The target was the UPF0102 protein SAMN05660236_3067 from Bacteroidota.

Target sequence: MLTKYDHVVDKITIGKKGEQLAANFLMKKGFEIVMRNYRFKHAEIDLIIRRDDWLIFVEVKARSSTDFGEPEEFVDARKVNKMYEAAEEYIYATDWQGHIRFDIVSVKLGGEPVIEIFEDAIN

Starting minibinder sequence: MKKILEENKEKLTEELYLILQEEGKRWGMGEIVKLARELMTSLGADEEEIHAFIGIAIRLEQRGFFFPR

Predicted complex (target, then binder):
Amino acid sequence: MLTKYDHVVDKITIGKKGEQLAANFLMKKGFEIVMRNYRFKHAEIDLIIRRDDWLIFVEVKARSSTDFGEPEEFVDARKVNKMYEAAEEYIYATDWQGHIRFDIVSVKLGGEPVIEIFEDAIN
Amino acid sequence: MKKILEENKEKLTEELYLILQEEGKRWGMGEIVKLARELMTSLGADEEEIHAFIGIAIRLEQRGFFFPR
Repeated sequence: MLTKYDHVVDKITIGKKGEQLAANFLMKKGFEIVMRNYRFKHAEIDLIIRRDDWLIFVEVKARSSTDFGEPEEFVDARKVNKMYEAAEEYIYATDWQGHIRFDIVSVKLGGEPVIEIFEDAIN
Repeated sequence: MKKILEENKEKLTEELYLILQEEGKRWGMGEIVKLARELMTSLGADEEEIHAFIGIAIRLEQRGFFFPR
């Protein structure tokens, strides 16, 4: 019998594991992780990554098993607006002059992890 | 608070577009952000309206409105 305490720990561990797996995957793809959990006002960007002239703002979505919807098909409009506000601050603070993109990285846990990048998925 | 933006959104977007096209080069995102701020500042907009227009400019560039992707 699993206790309620064990279920809470599992949820926390899944979330942290998902972000770690995404970051490691992106680094192996040649991206530099320039910021983790960037916060501005009421928004947070899970990862900010860079490669060449691309600065990419990443939302990480960790999922356990039976999700039939794709993460890039729906992003709450209020969350999108908050992500853009945080991205604006980062672009201004760093004086970034290259290209930008907003991506979703899906991490499907449960057995062997499956990690996918959905480019330009946040509009 | 958004009176300047609401009254001038289409004109500001068109002016930003025209400025960005004048030099025959692709402008970077930080340059676009700075220009959007300058346009709104020149109209006396406060920070809330300035950020709102910058957000519009970022979305337009991300979607290829100013420069093809």

All structures and binding effects described here were computed rather than measured.

The first candidate carried R59Y, in helix 3 of the binder, where the arginine lay against target Y84. Predicted binding was diminished by the change. The tyrosine could not be placed reliably, but a rigid ring may have fitted beside Y84 less readily than a flexible, charged chain. The starting design remained the parent sequence.

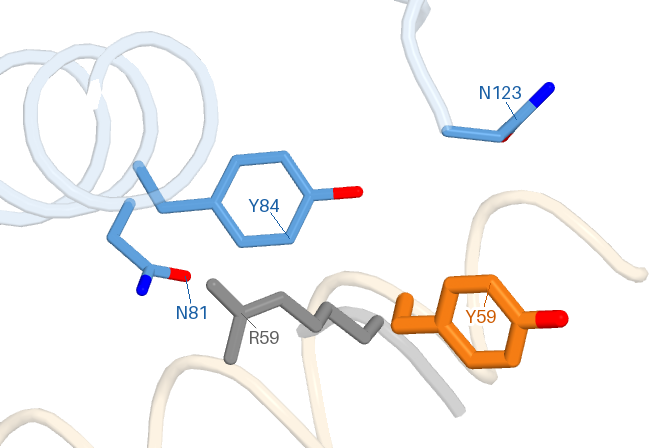
R59Y near target N81, Y84 and N123, with the old side chain gray, the new one orange and target residues blue. Here and below, any dashes link polar atoms that lie close in one sampled model; a bond that most other predictions lack is treated as absent in the text.

The next candidate combined V33E, I58V and R59L. Binder V33 had grazed target I91, I58 had rested on target Y84, E88 and I100, and R59 had shared the contact with Y84. Swapped into the parent sequence, the changes impaired predicted binding. No dependable model of the complex emerged, and the loss could not be assigned to any one of them.

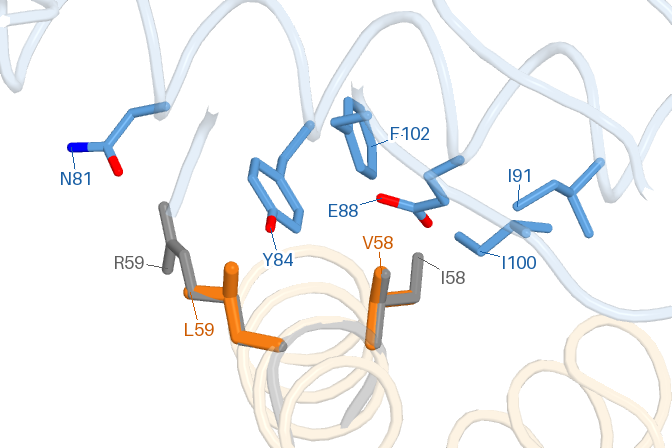
R59L and I58V, laid onto the earlier pose, with target N81, Y84, E88, I91, I100 and F102.

H51E replaced a helix 3 histidine that lay against target E88 and hydrogen-bonded to it. For this variant, modelled binding deteriorated. Its placement was uncertain, although in the parent's orientation the change would probably have traded a hydrogen bond for repulsion between two carboxylates.

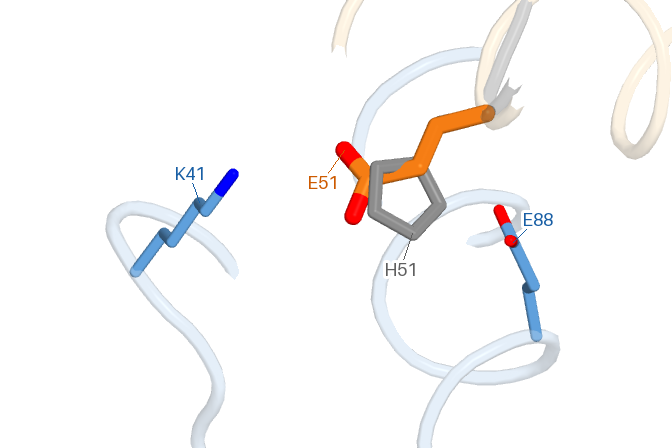
H51E, laid onto the earlier pose, with target K41 and E88.

In helix 2, M29W altered a methionine that nestled against target I91 and I100. The result was predicted to be a looser binder than the parent sequence. No clear binding mode was found; the bulky indole may have been too large for a site that accommodated a slender, pliable side chain.

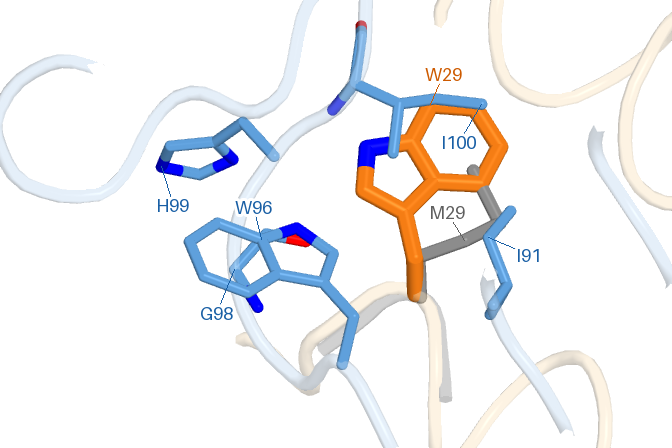
M29W, laid onto the earlier pose, with target I91, W96, G98, H99 and I100.

Q62V replaced a helix 3 glutamine that hydrogen-bonded to target Y84 and touched target F102. Incorporating it greatly boosted predicted affinity. The valine settled against target I100, suggesting that this nonpolar patch suited a compact hydrocarbon better than a polar amide, even at the cost of a hydrogen bond. This candidate became the parent sequence.

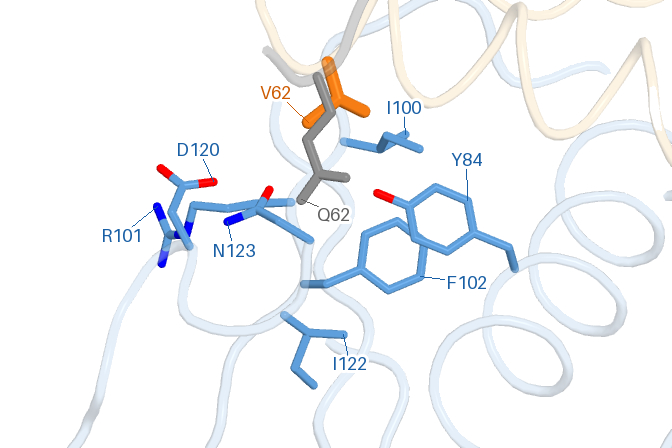
Q62V among target Y84, I100, F102 and their neighbours.

R63L was examined at the adjacent binder position, where arginine only brushed target N123. Computed binding was sharply diminished. The leucine found no lasting partner, and binder M29 lost target I91, while M29 and G30 lost backbone hydrogen bonds to target Q97. New contacts, including a salt bridge from binder R37 to target E88, apparently did not compensate. Why so peripheral a residue mattered was unclear.

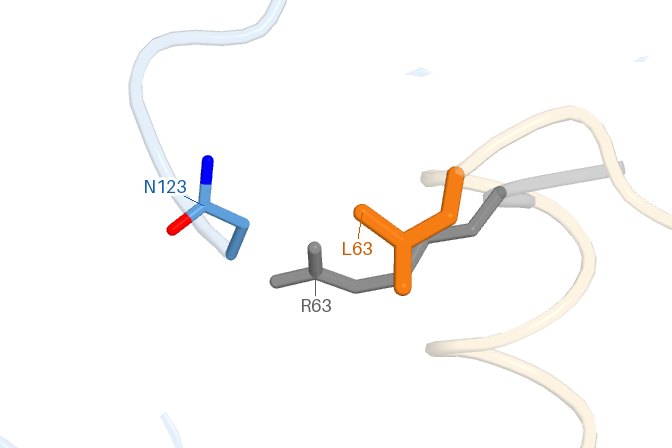
R63L beside target N123.

M29T, I58K and R69F were introduced together. Binder M29 had contacted target I91, I100 and Q97; I58 had met target Y84 and E88; and the terminal R69 had touched target W54 and formed a salt bridge with target D120. In the parent sequence, these changes severely impaired predicted binding and left no credible pose. Losses of both hydrophobic contact and an ion pair were plausible causes, but could not be separated.

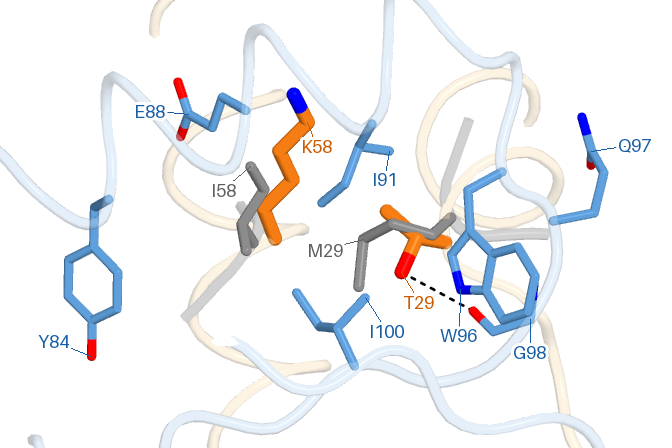
M29T and I58K with target Y84, E88, I91, I100 and nearby loop residues.

Another candidate joined M29W, V62L and R69D. It altered the same methionine and terminal arginine, along with the valine that rested on target I100. For this variant, modelled binding deteriorated markedly, and the complex was poorly defined. The larger side chains may have crowded the nonpolar patch, or the aspartate may have repelled target D120.

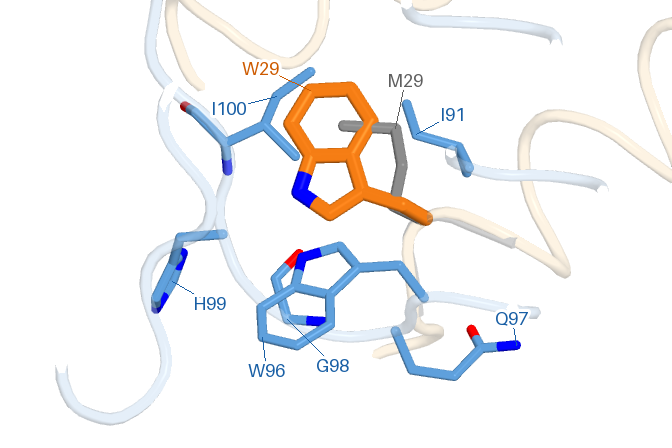
M29W, laid onto the earlier pose, with target I91 and W96 through I100.

I54V removed a single methylene group from a helix 3 residue that leaned on target E88. The resulting binder was predicted to be far looser than the parent sequence. Valine still reached E88, but binder I58 lost target Y84, and binder M29 and G30 lost their backbone bonds to target Q97. Despite some new contacts elsewhere, the shorter side chain seemed to seat the helices less well.

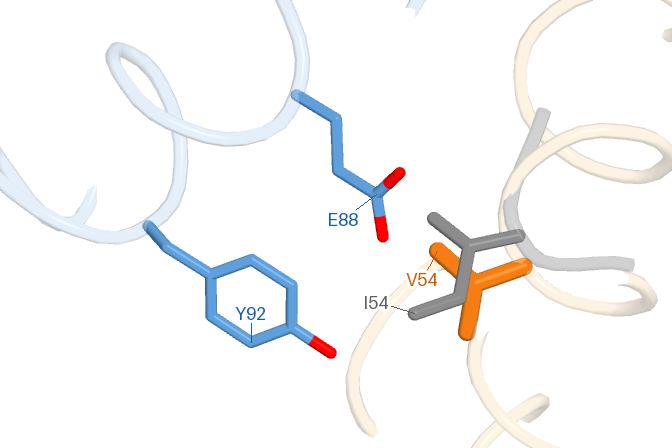
I54V beside target E88 and Y92.

E31K, R37I and R59A came next. Binder E31 had made a backbone hydrogen bond to target Q97, R37 had no regular partner, and R59 had hydrogen-bonded to target N81 while lying on target Y84. Incorporating all three greatly reduced predicted affinity. The binder shifted, bringing its I37, E47 and I50 onto target Y92, while K31 and A59 held no persistent contacts. The loosened hold of binder M29 and G30 on the target may have outweighed those gains.

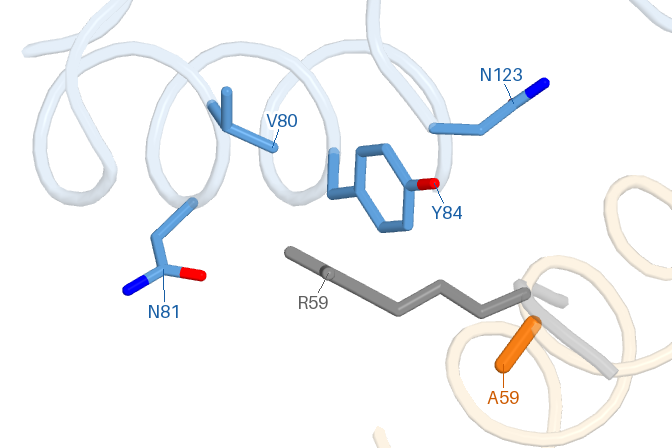
R59A with target V80, N81, Y84 and N123.

R26M was examined in the binder loop preceding helix 2, where arginine made glancing contact with target H99. Predicted binding was essentially unaffected. Methionine did not engage the target consistently, suggesting that neither side chain contributed much, and the change was not retained.

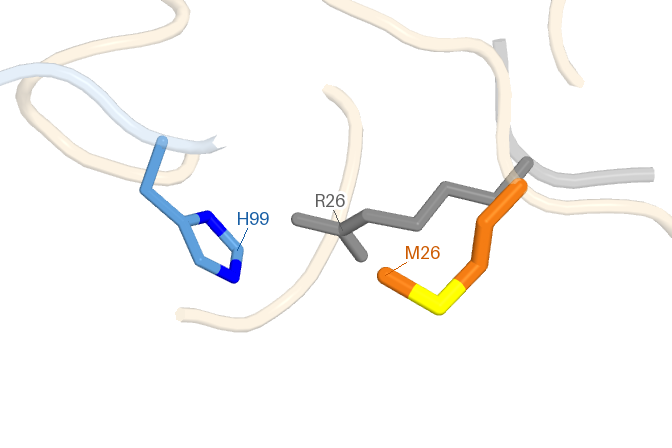
R26M near target H99.

H51R exchanged the histidine bonded to target E88 for a longer, positively charged residue. Swapped into the parent sequence, it strongly impaired modelled binding. The arginine formed a salt bridge with target E89 and lay against target Y92, but the binder moved and its backbone bonds to the target loop at W96 to G98 were rearranged. An attractive local pairing was apparently not enough to make the new orientation favorable.

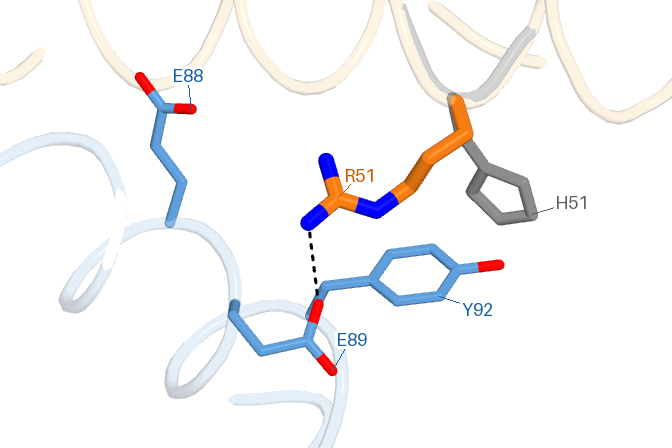
H51R with target E88, E89 and Y92, the old binder laid onto the new pose.

E31D shortened the helix 2 residue that made a backbone hydrogen bond to target Q97. For this variant, computed binding deteriorated substantially. Aspartate kept that bond and added another to Q97, but its charge lay close to target D95. This repulsion, with the loss of contact between binder V62 and target I100, probably outweighed the extra bond.

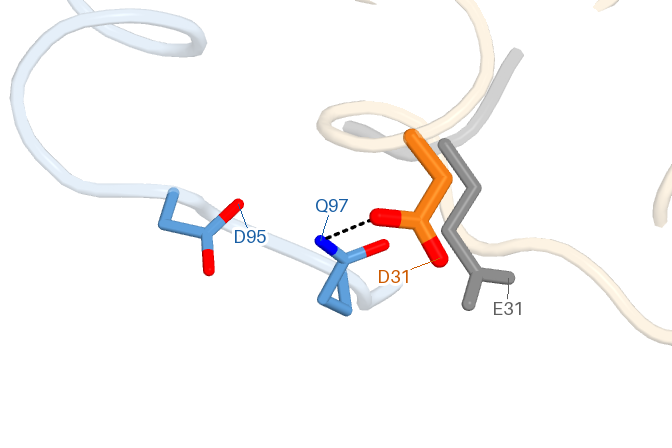
E31D beside target D95 and Q97.

R59M replaced the arginine that bonded to target N81 and rested on target Y84. The candidate was predicted to bind far more loosely than the parent sequence, and its position could not be established. Methionine offered length without charge or hydrogen-bond donors. Since every candidate lacking R59 had fared worse, the guanidinium group itself probably mattered.

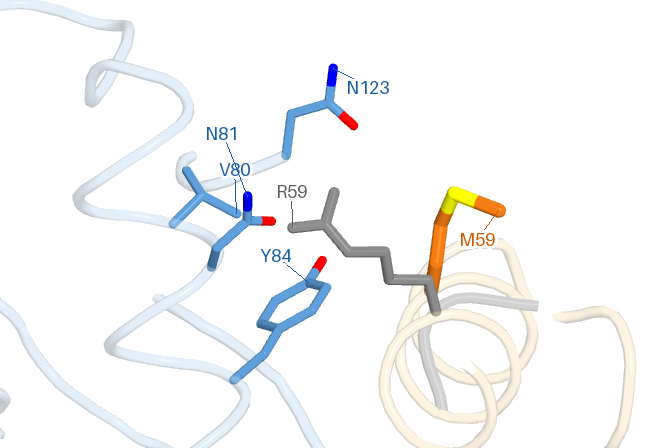
R59M with target V80, N81, Y84 and N123.

W27V and G28P in the binder loop were then combined with H51E. W27 had lacked a stable target contact, G28 had skimmed target Q97, and H51 had bonded to target E88. Incorporating the three changes boosted predicted affinity, and all were carried into the new parent sequence.

The binder adopted a shifted pose, with P28 against target G98 and H99 and V27 just reaching H99. Binder M29 and G30 paired backbone to backbone with target G98 and Q97, respectively, while E51 hydrogen-bonded to target Y92 and I54 moved onto the same ring. Proline may have stiffened the loop in a suitable shape, and the shift may explain why H51E, unfavorable alone in the starting design, was accommodated here. No single change could be given the credit.

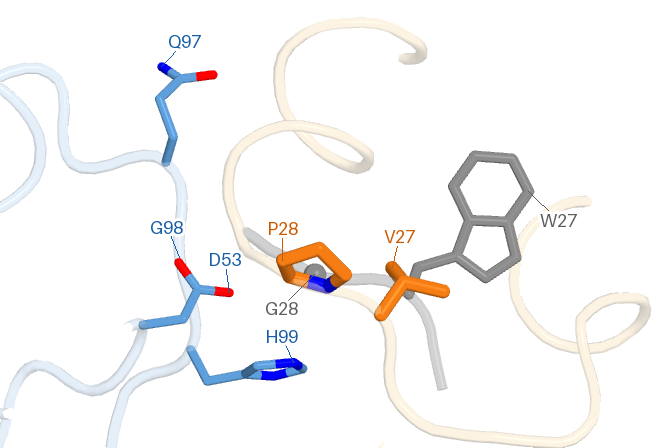
G28P and W27V with target D53, Q97, G98 and H99, the old binder laid onto the new pose.

G55R was examined at a helix 3 position where glycine had made no sustained contact. Predicted binding was enhanced, and the change joined the parent sequence. Arginine formed a salt bridge with target E89 and lay along target Y92, against which binder E51 now also packed. It probably supplied both a complementary charge and additional buried surface, and replacing glycine may also have steadied the helix.

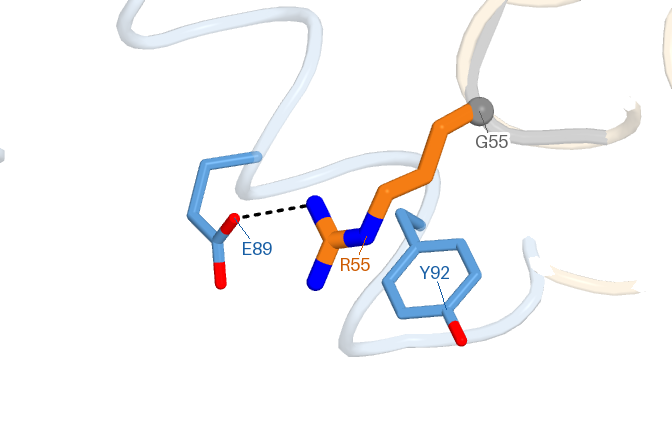
G55R beside target E89 and Y92.

I58V, now on its own, trimmed a side chain that spanned target E88, I91 and Y92. Placed in the parent sequence, it impaired computed binding. Valine retained only I91, and binder E51 no longer packed against Y92, suggesting that the full reach of isoleucine was needed to fill this space.

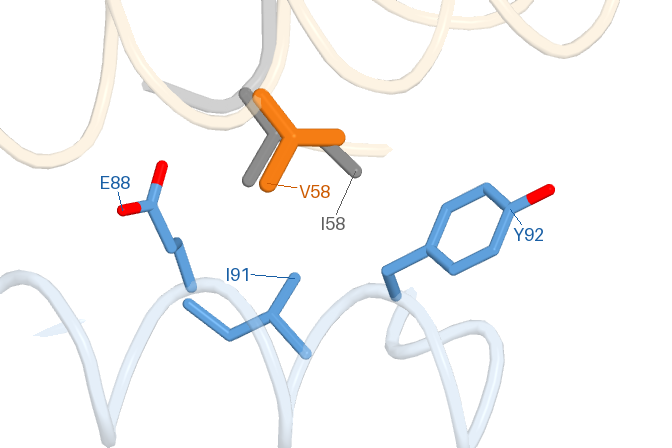
I58V with target E88, I91 and Y92.

P28H replaced the loop proline that sat against target G98 and H99. For this variant, predicted binding persisted nearly unchanged. Histidine kept both contacts, reached target D53 and hydrogen-bonded to H99, gains that were perhaps offset by a more flexible backbone. The parent sequence kept its proline.

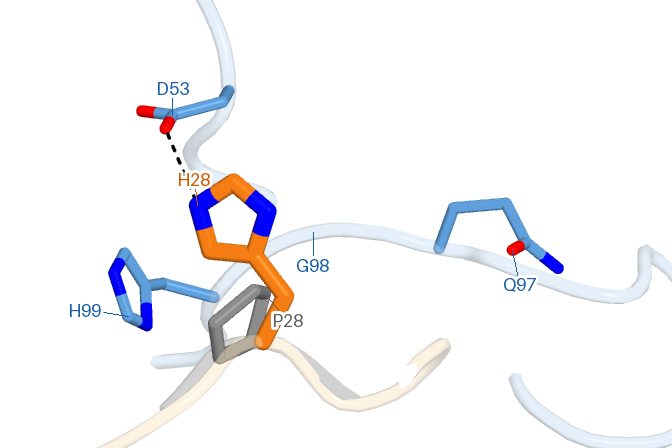
P28H with target D53, Q97, G98 and H99.

The best design in the series carried W27V, G28P, H51E, G55R and Q62V. It was predicted to bind far better than the starting design, and its interface was modelled with confidence.

Final sequence: MKKILEENKEKLTEELYLILQEEGKRVPMGEIVKLARELMTSLGADEEEIEAFIRIAIRLEVRGFFFPR

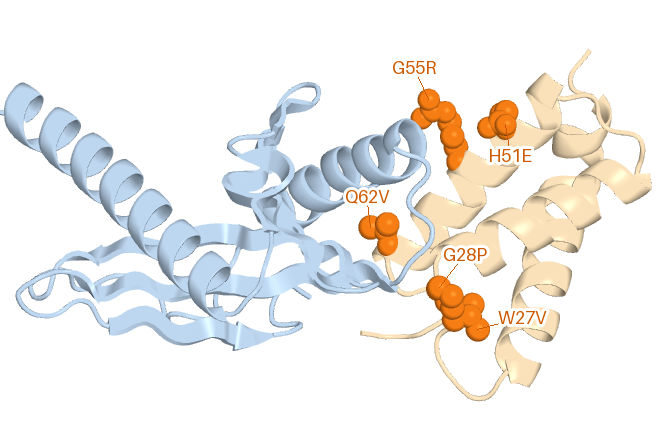
The final complex, with the target pale blue, the binder pale orange and side chains differing from the start as orange spheres.

Overall, the predictions favored a binder that covered target Y84, I91, I100 and F102 with nonpolar side chains of closely matched size. Valine at binder position 62 gave the largest predicted gain, methionine at 29 was preferred to tryptophan, and isoleucine was preferred to valine at both 54 and 58, along the target helix. At the target loop, the models favored backbone hydrogen bonds from binder M29 and G30 to Q97 and G98, with either proline or histidine at binder position 28 against target H99.

Around this core, the predictions favored arginines facing the acidic target helix: binder R55 paired with target E89, and R59 and R63 with target E88. Target Y92 was flanked by binder E51, I54, R55 and I58, although glutamate at 51 was favored only in company with the loop changes and the shifted pose. The changes to avoid in the binder were removing R59 or R63, shortening I54 or I58, placing a bulky ring at 29 and, at least in the earlier pose, introducing arginine at 51 or aspartate at 31 beside target D95.